Editing a nanobody against the ribonuclease P protein component

The target is the ribonuclease P protein component from Bacteroidota: MVLQSKKIKRLKGKIKFNAVFNASSVIKTDFLILRLIKNDKIEHLEVAVAVSKKLFKRAVDRNKIKRLLKEAIKKNKEDISFSGQCLFLYKGLKLPDLSLLIKEVNSLISKV

The starting binder is a nanobody of 112 residues: EVQLVESGGGLVQAGGSLRLSCVASGITISDRDMAWYRQPPGNERDWVATIFGSYTGYADSVKGRFTVSRDNAKNTLYLQMNSLEPEDTATYYCWDEDKQIWGQGTLVTVSS

Predicted starting complex, target first:
């Protein structure tokens, strides 16, 4: 017997990204913003991650934060009970570590 | 080989309604990520409405007045435009994300 968690896929395309970026469902923690379009008719969650160019001007820093955030989302995969399209935005002012992001993602998804 | 053809534009008085159609050929529109854009005279092309799966989304300037939908049997995307204002005057285009193609456009003129 195998219990199945929600499948996580990369959110692709300009149309879906723009829709999620402008979504009215916004959930926040101290360091993250989650924008979400729920859709119970699909069995997966499409995920994008983002970092503000205004807050982090160097691409290397933004890419590091994106990689850490993707990993934090993977670590929380089994606790994700919703489906649709979403965007996780890092709003902290400093480079985070992975343990912080794992806790922040957990807090975000518990509020959905 | 792949085409989107818009129609249904014309001259209408303020407060009036029009329904635009975008007939697709060479692709099947069901479950595709699609959008309506408009280009007012002398201006850039602006996003109007998006549809993917069961999600629909609208620019703030058209919310409550415009409705995007599709008829899979007719392979046609629709934009129902109600309570038209002179500021809605534009050439309207449909867009398919996967093929990255536009239609030829249909002109809507709203007179006061």
């Amino acid at each position: 017997m195998v219990l199945q968690s929600k499948k996580i896929k990369r959110l692709k395309g300009k149309i879906k990204f723009n829709a999620v970026f402008n979504a009215s469902s916004v959930i926040k923690t101290d360091f993250l913003i989650l924008r979400l379009i729920k859709n119970d008719k699909i069995e997966h969650l499409e995920v994008a991650v983002a970092v503000s160019k205004k807050l982090f001007k160097r691409a290397v820093d933004r890419n590091k934060i994106k990689r850490l955030l993707k990993e934090a989302i993977k670590k929380n995969k089994e606790d994700i009970s919703f489906s649709g399209q979403c965007l996780f935005l890092y709003k902290g002012l400093k480079l985070p570590d992975l343990s912080l992001l794992i806790k922040e993602v957990n807090s975000l998804i518990s509020k959905v | 080989e792949v085409q989107l053809v818009e129609s249904g534009g014309g001259l209408v008085q303020a407060g009036g309604s029009l329904r635009l159609s975008c007939v697709a050929s060479g692709i099947t529109i069901s479950d595709r990520d699609m959008a309506w854009y408009r280009q007012p005279p002398g201006n850039e092309r602006d996003w109007v409405a998006t549809i993917f799966g069961s999600y629909t989304g609208y620019a703030d300037s058209v919310k409550g007045r415009f409705t995007v939908s599709r008829d899979n049997a007719k392979n046609t995307l629709y934009l129902q435009m109600n309570s038209l204002e002179p500021e809605d005057t534009a050439t309207y285009y449909c867009w398919d994300e996967d093929k990255q193609i536009w239609g030829q456009g249909t002109l809507v003129t709203v007179s006061s």

The site centers on a target helix carrying K14, I15, K16, N18 and A19, with G13 in the preceding loop and I37 and Q85 on nearby strands. Binder residues D33 and A35 in CDR1, T50 in CDR2, and W95 and E97 in CDR3 surround target I15, while F52 and Y55 in CDR2 reach the strands. Numbering is sequential along each chain and follows no antibody scheme. All structures and binding outcomes here are computed predictions, not measurements. Each round edits the parent sequence, meaning the best design so far.

Round 1 makes A35P and E97H, and the predicted grip on the target loosens. In the parent sequence, A35 rests against target I15, and E97 hydrogen bonds to the backbone of target K14 and I15. The variant has no reliable pose. Proline may distort the binder's backbone, or histidine may substitute poorly for a carboxylate.

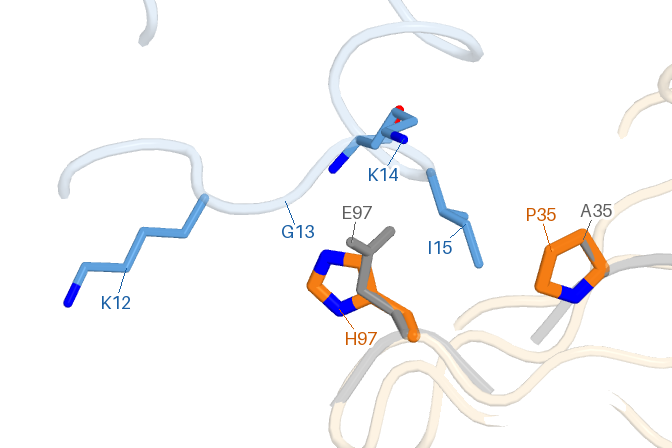
E97H and A35P are overlaid on the parent pose near target G13, K14 and I15, with old side chains gray, new ones orange and target residues blue. These views use one predicted model apiece and draw its polar contacts as dashes; only those that persist from model to model count as bonds in the text.

With T50I and F52G applied in round 2, predicted binding is reduced. Binder T50 touches target I15, and the F52 ring lies against target K16, A19 and Q85. Glycine removes that ring while isoleucine adds bulk beside I15, and either could explain why the variant cannot be placed with confidence.

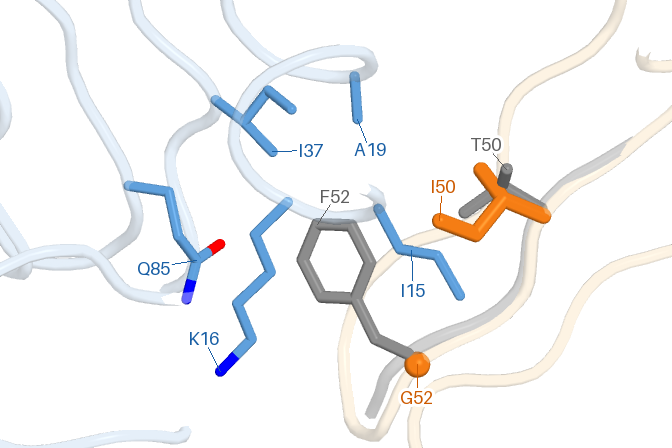
F52G and T50I are overlaid on the parent pose near target I15, K16, A19 and Q85.

After T50A and W95F in round 3, the binder is predicted to bind tighter. Its A50 only grazes target I15, while F95 keeps the contact that tryptophan makes there. Binder D33 loses contact with target I15, and Y55 with target A19. These losses do not explain a gain, though smaller, nonpolar side chains may accommodate I15 more comfortably. Both edits enter the parent sequence.

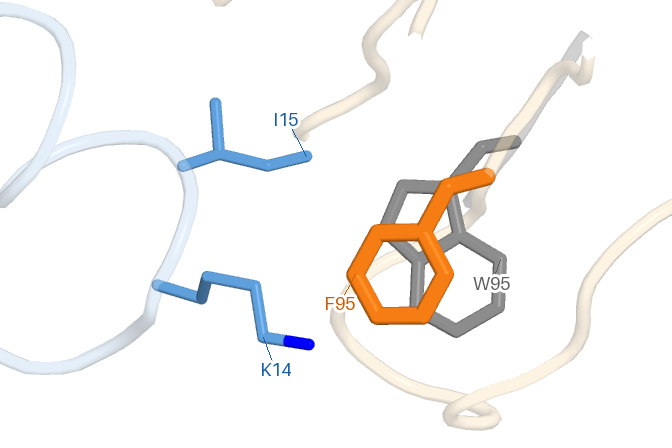
W95F is shown beside target K14 and I15.

In round 4, modelling suggests that F52N and Y55F greatly hinder recognition of the target. Asparagine puts a small polar group where the binder's ring meets target K16, A19 and Q85, and phenylalanine removes the hydroxyl from the residue touching target I37. No dependable pose emerges, and the two effects cannot be separated.

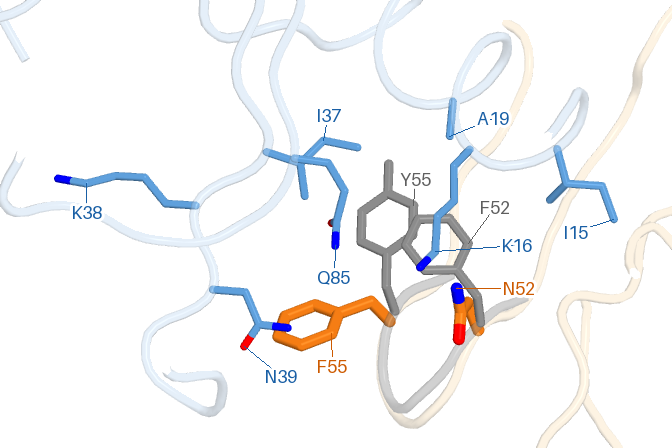
F52N and Y55F are overlaid on the parent pose near target K16, A19, I37 and Q85.

Round 5 pairs M34I with E97D, and the computed result looks like an upgrade. Binder residue 34 only brushes target I15, before and after. D97 keeps the hydrogen bonds to the backbone of target K14 and I15 with a side chain one carbon shorter. This may draw the binder closer, since F52 gains contact with target I15, Y55 with target A19, and F95 with target K14, although M34I could also contribute. Both edits are carried forward.

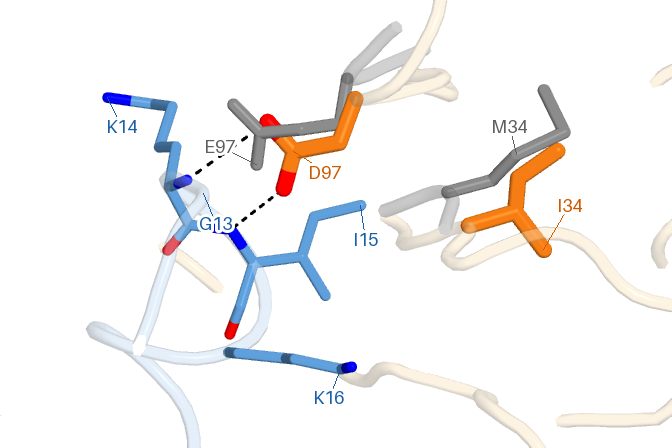
E97D and M34I are shown with target G13, K14, I15 and K16.

In round 6, the modelled grip of the D33E and F52T variant loosens sharply. In the parent sequence, D33 forms a salt bridge with target K16, which F52 also touches. Glutamate keeps the charge but lengthens its reach, and threonine offers much less surface than a ring. Either may account for the lack of a settled pose.

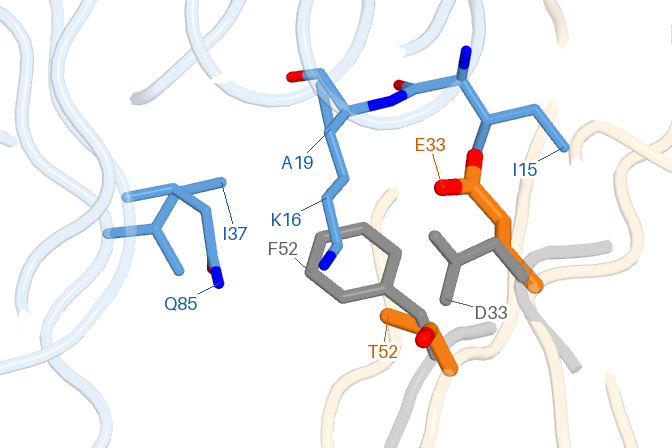
F52T and D33E are overlaid on the parent pose near target I15, K16, A19 and Q85.

With A35V and Y55D applied in round 7, binding is expected to be greatly reduced. Valine may crowd target I15, and aspartate brings a charge to where binder Y55 meets the nonpolar target residues A19 and I37. The variant's own contacts are uncertain.

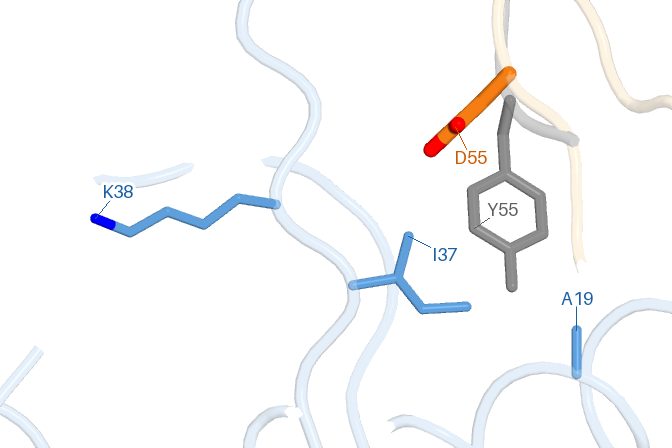
Y55D is overlaid on the parent pose near target A19, I37 and K38.

After D33F and A35R in round 8, the binder is predicted to bind far more loosely. Phenylalanine cannot form the salt bridge to target K16, and arginine puts a long, positive side chain beside the hydrophobic target I15. No convincing pose is found, plausibly because both edits make the binder more positive opposite a lysine-rich helix.

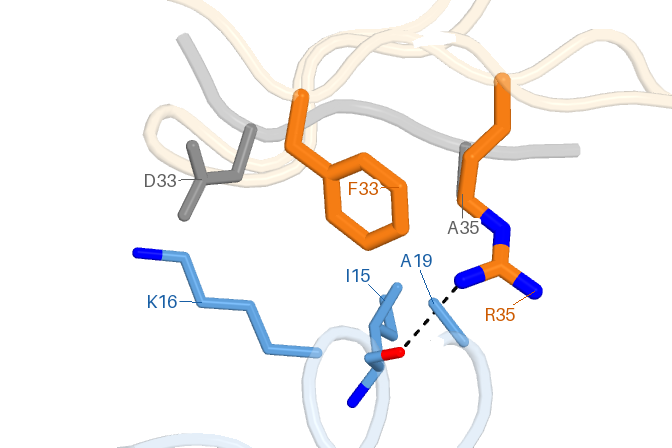
D33F and A35R are shown with target I15, K16 and A19.

For round 9, the model suggests that A35L and F95V severely hinder recognition. Both binder positions touch target I15 in the parent sequence, and F95 also meets target K14. The replacements are hydrophobic, yet the pose becomes uncertain, which suggests that shape matters here as well as polarity.

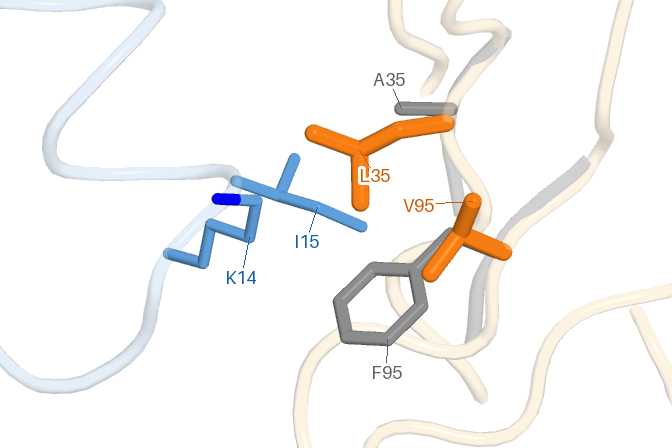
F95V and A35L are overlaid on the parent pose near target K14 and I15.

Round 10 combines A35P and F52Y, which computation marks as a large downgrade. Proline again replaces the alanine next to target I15, and tyrosine adds a hydroxyl to the ring lying among target I15, K16, A19 and Q85. With no trustworthy pose, backbone strain and crowding both remain possible causes.

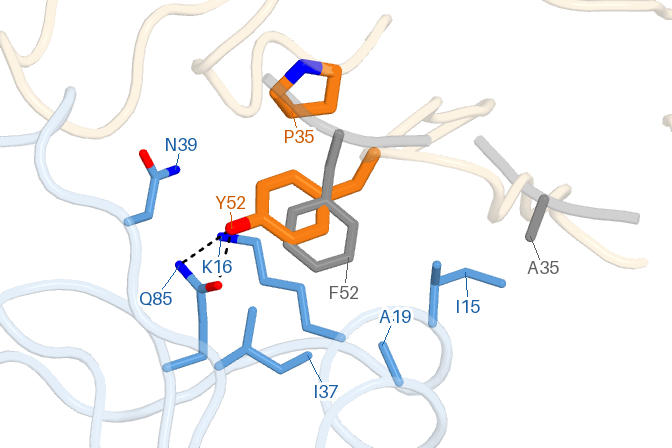
F52Y and A35P are shown with target I15, K16, A19 and Q85.

In round 11, the predicted grip of the D33E and D97S variant loosens greatly. Binder S97 loses the backbone hydrogen bonds and only skims target K12 and G13. The pose shifts, and binder E33 bonds to the backbone of target K14, I15 and K16 in place of the salt bridge, as though this end of the helix attracts whichever carboxylate is available. Binder W47 gains contact with target K14, and A50 with target I15. However, binder A35 leaves I15, binder Y37 loses target K14 and a hydrogen bond to target N18, and binder D98 approaches the like charge of target E46.

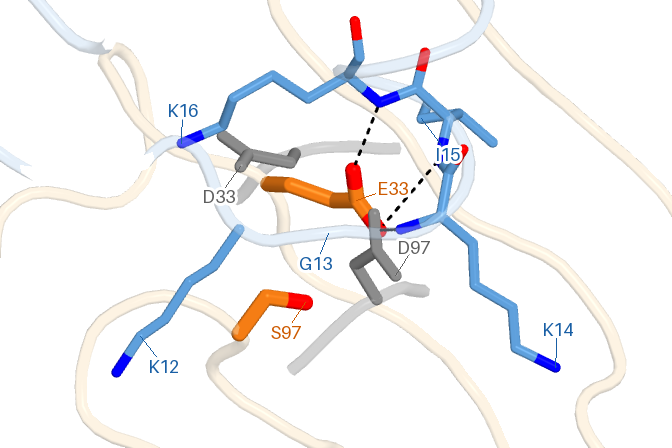
D33E and D97S are shown with target K12, G13, K14, I15 and K16.

With I34V and D97Y applied in round 12, modelled binding falls steeply. Binder I34 has little contact with the target, whereas D97 holds the backbone of target K14 and I15. Losing the carboxylate is the likelier reason that no firm pose appears, though the edits are not tested apart.

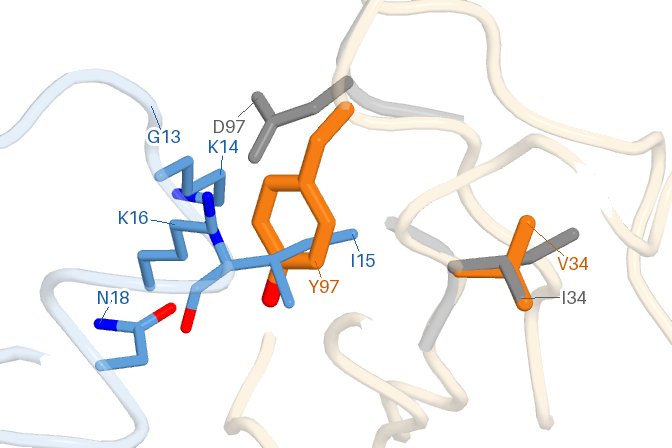
D97Y and I34V are overlaid on the parent pose near target G13, K14 and I15.

After F52V and Y55V in round 13, the binder is expected to bind much more loosely. The parent's rings stretch from the target helix to target I37 and Q85. Valines are probably too short to cover that surface, and the variant has no well-defined placement.

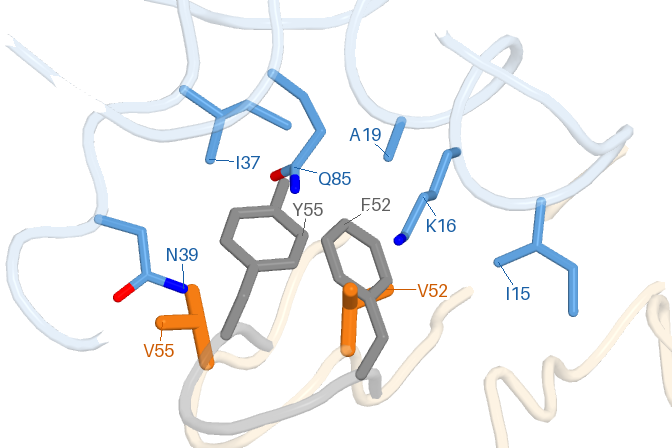
F52V and Y55V are overlaid on the parent pose near target A19, I37 and Q85.

In round 14, modelling suggests that F95W and D97F strongly hinder recognition. Tryptophan restores the starting bulk beside target I15, and the phenylalanine side chain cannot hydrogen bond to the target backbone. The starting design docks with W95, so the uncertain pose here may owe more to D97F.

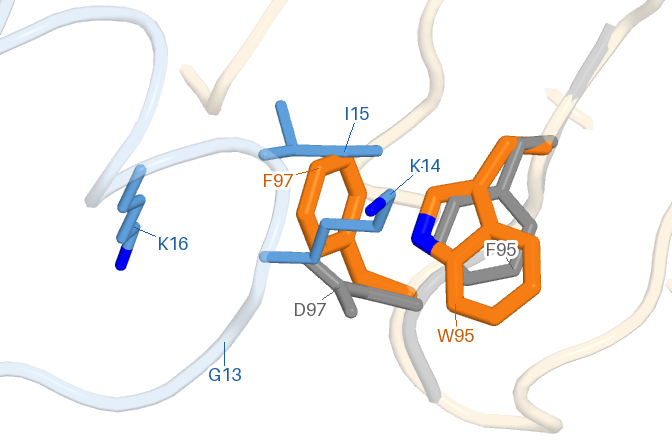
D97F and F95W are overlaid on the parent pose near target G13, K14 and I15.

Round 15 tests Y55R and D97Y, and in silico the pair looks like a major downgrade. Arginine replaces the ring on target A19 and I37, while tyrosine replaces the carboxylate at the start of the target helix. No pose is reliable, and the more positive charge may also suit this basic target poorly.

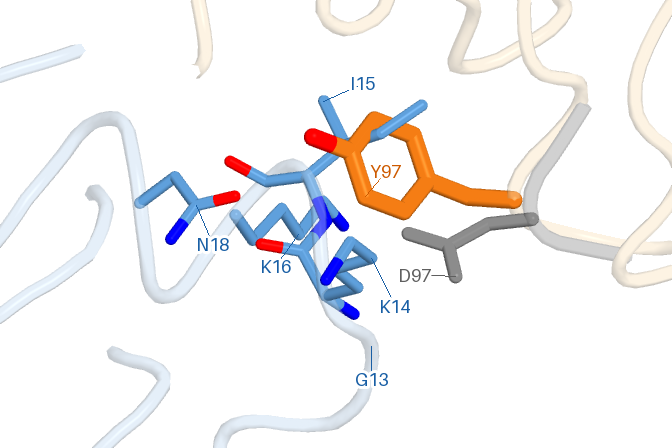
D97Y is overlaid on the parent pose near target G13, K14, I15 and N18.

In round 16, the computed grip of the G53T and D97F variant loosens drastically. Binder G53 has no lasting target contact, although threonine could alter the shape of CDR2. D97F again removes the hydrogen-bond partner of target K14 and I15, and again the binder's position is unresolved.

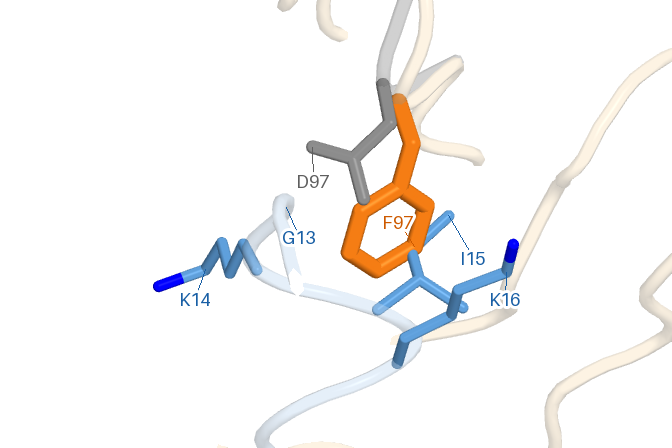
D97F is overlaid on the parent pose near target G13, K14, I15 and K16.

With F52M and Y55G applied in round 17, predicted binding is greatly reduced. Binder M52 still touches target I15, K16 and A19 but misses Q85. Binder G55 gives up target A19 and I37 and merely brushes N39. Contact with the helix apparently cannot make up for losing the neighboring strands.

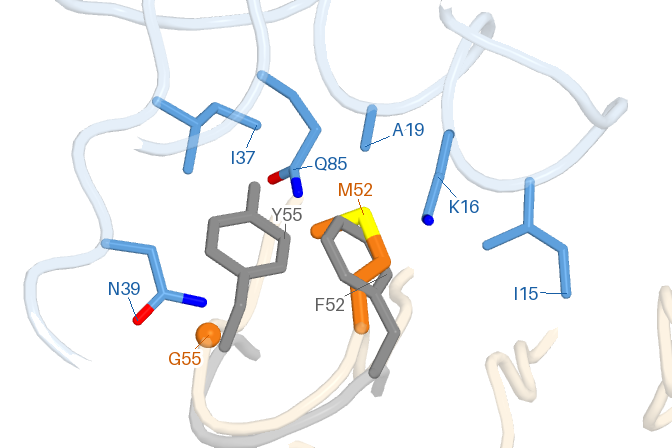
F52M and Y55G are shown with target I15, K16, A19, I37, N39 and Q85.

After I34L and Q100M in round 18, the binder is predicted to bind more loosely. Its residue 34 still only grazes target I15, and residue 100 has no persistent contact in either form. Binder Y55 loses target A19, but the contacts offer no clear explanation.

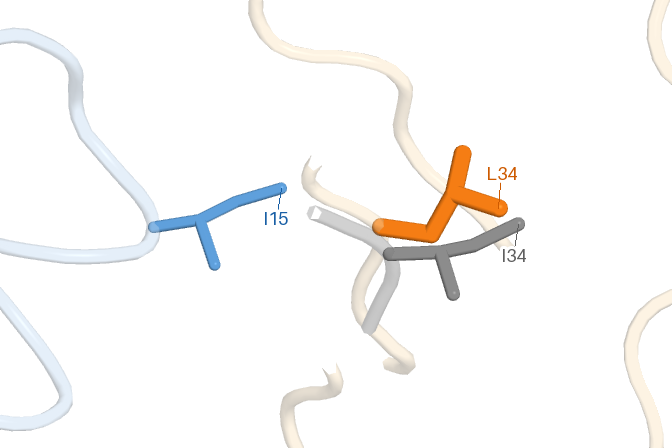
I34L is shown beside target I15.

In round 19, the model suggests that R32D and A35G enhance recognition of the target. Binder G35 largely withdraws from target I15, while binder Y37 and A50 now settle against it and Y55 loses target A19. Removing a methyl group may let I15 sit deeper. Binder residue 32 makes no stable contact before or after, but its charge reversal could favor a basic target from a distance. Neither edit can be credited alone, and both are kept.

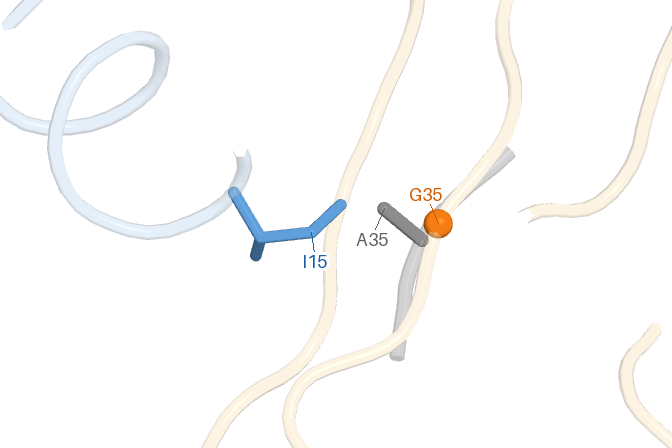
A35G is shown beside target I15.

The best design carries R32D, M34I, A35G, T50A, W95F and E97D, has a confidently modelled interface, and is predicted to bind far better than the start: EVQLVESGGGLVQAGGSLRLSCVASGITISDDDIGWYRQPPGNERDWVAAIFGSYTGYADSVKGRFTVSRDNAKNTLYLQMNSLEPEDTATYYCFDDDKQIWGQGTLVTVSS

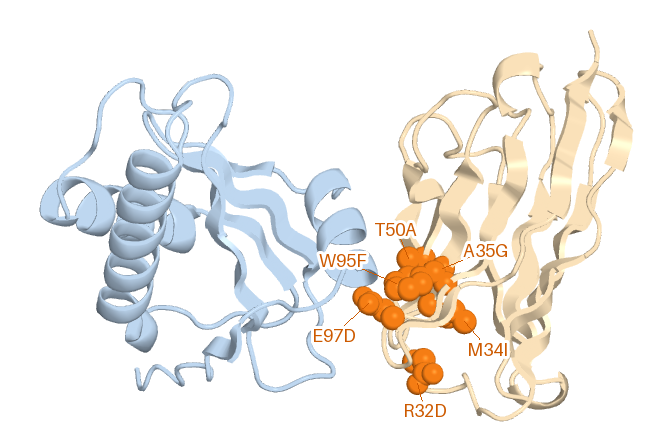
The final complex is shown with the target pale blue, the binder pale orange and side chains that differ from the start as orange spheres.

Because the edits come in pairs, preferences at single positions remain inferences. The predictions favor a roomy hydrophobic pocket for target I15, with small binder residues at 35 and 50, phenylalanine at 95 and isoleucine nearby at 34. Binder framework residues Y37, W47 and W102 add packing along the helix, and Y37 hydrogen bonds to target N18. Aspartate is favored at binder position 97 for the backbone of target K14 and I15, and at 33 for the salt bridge to target K16. Binder F52 and Y55 extend the interface to target Q85 and I37. The predictions disfavor proline or bulk at 35, loss of the carboxylate at 97, replacement of the rings at 52 and 55, and added positive charge facing the target.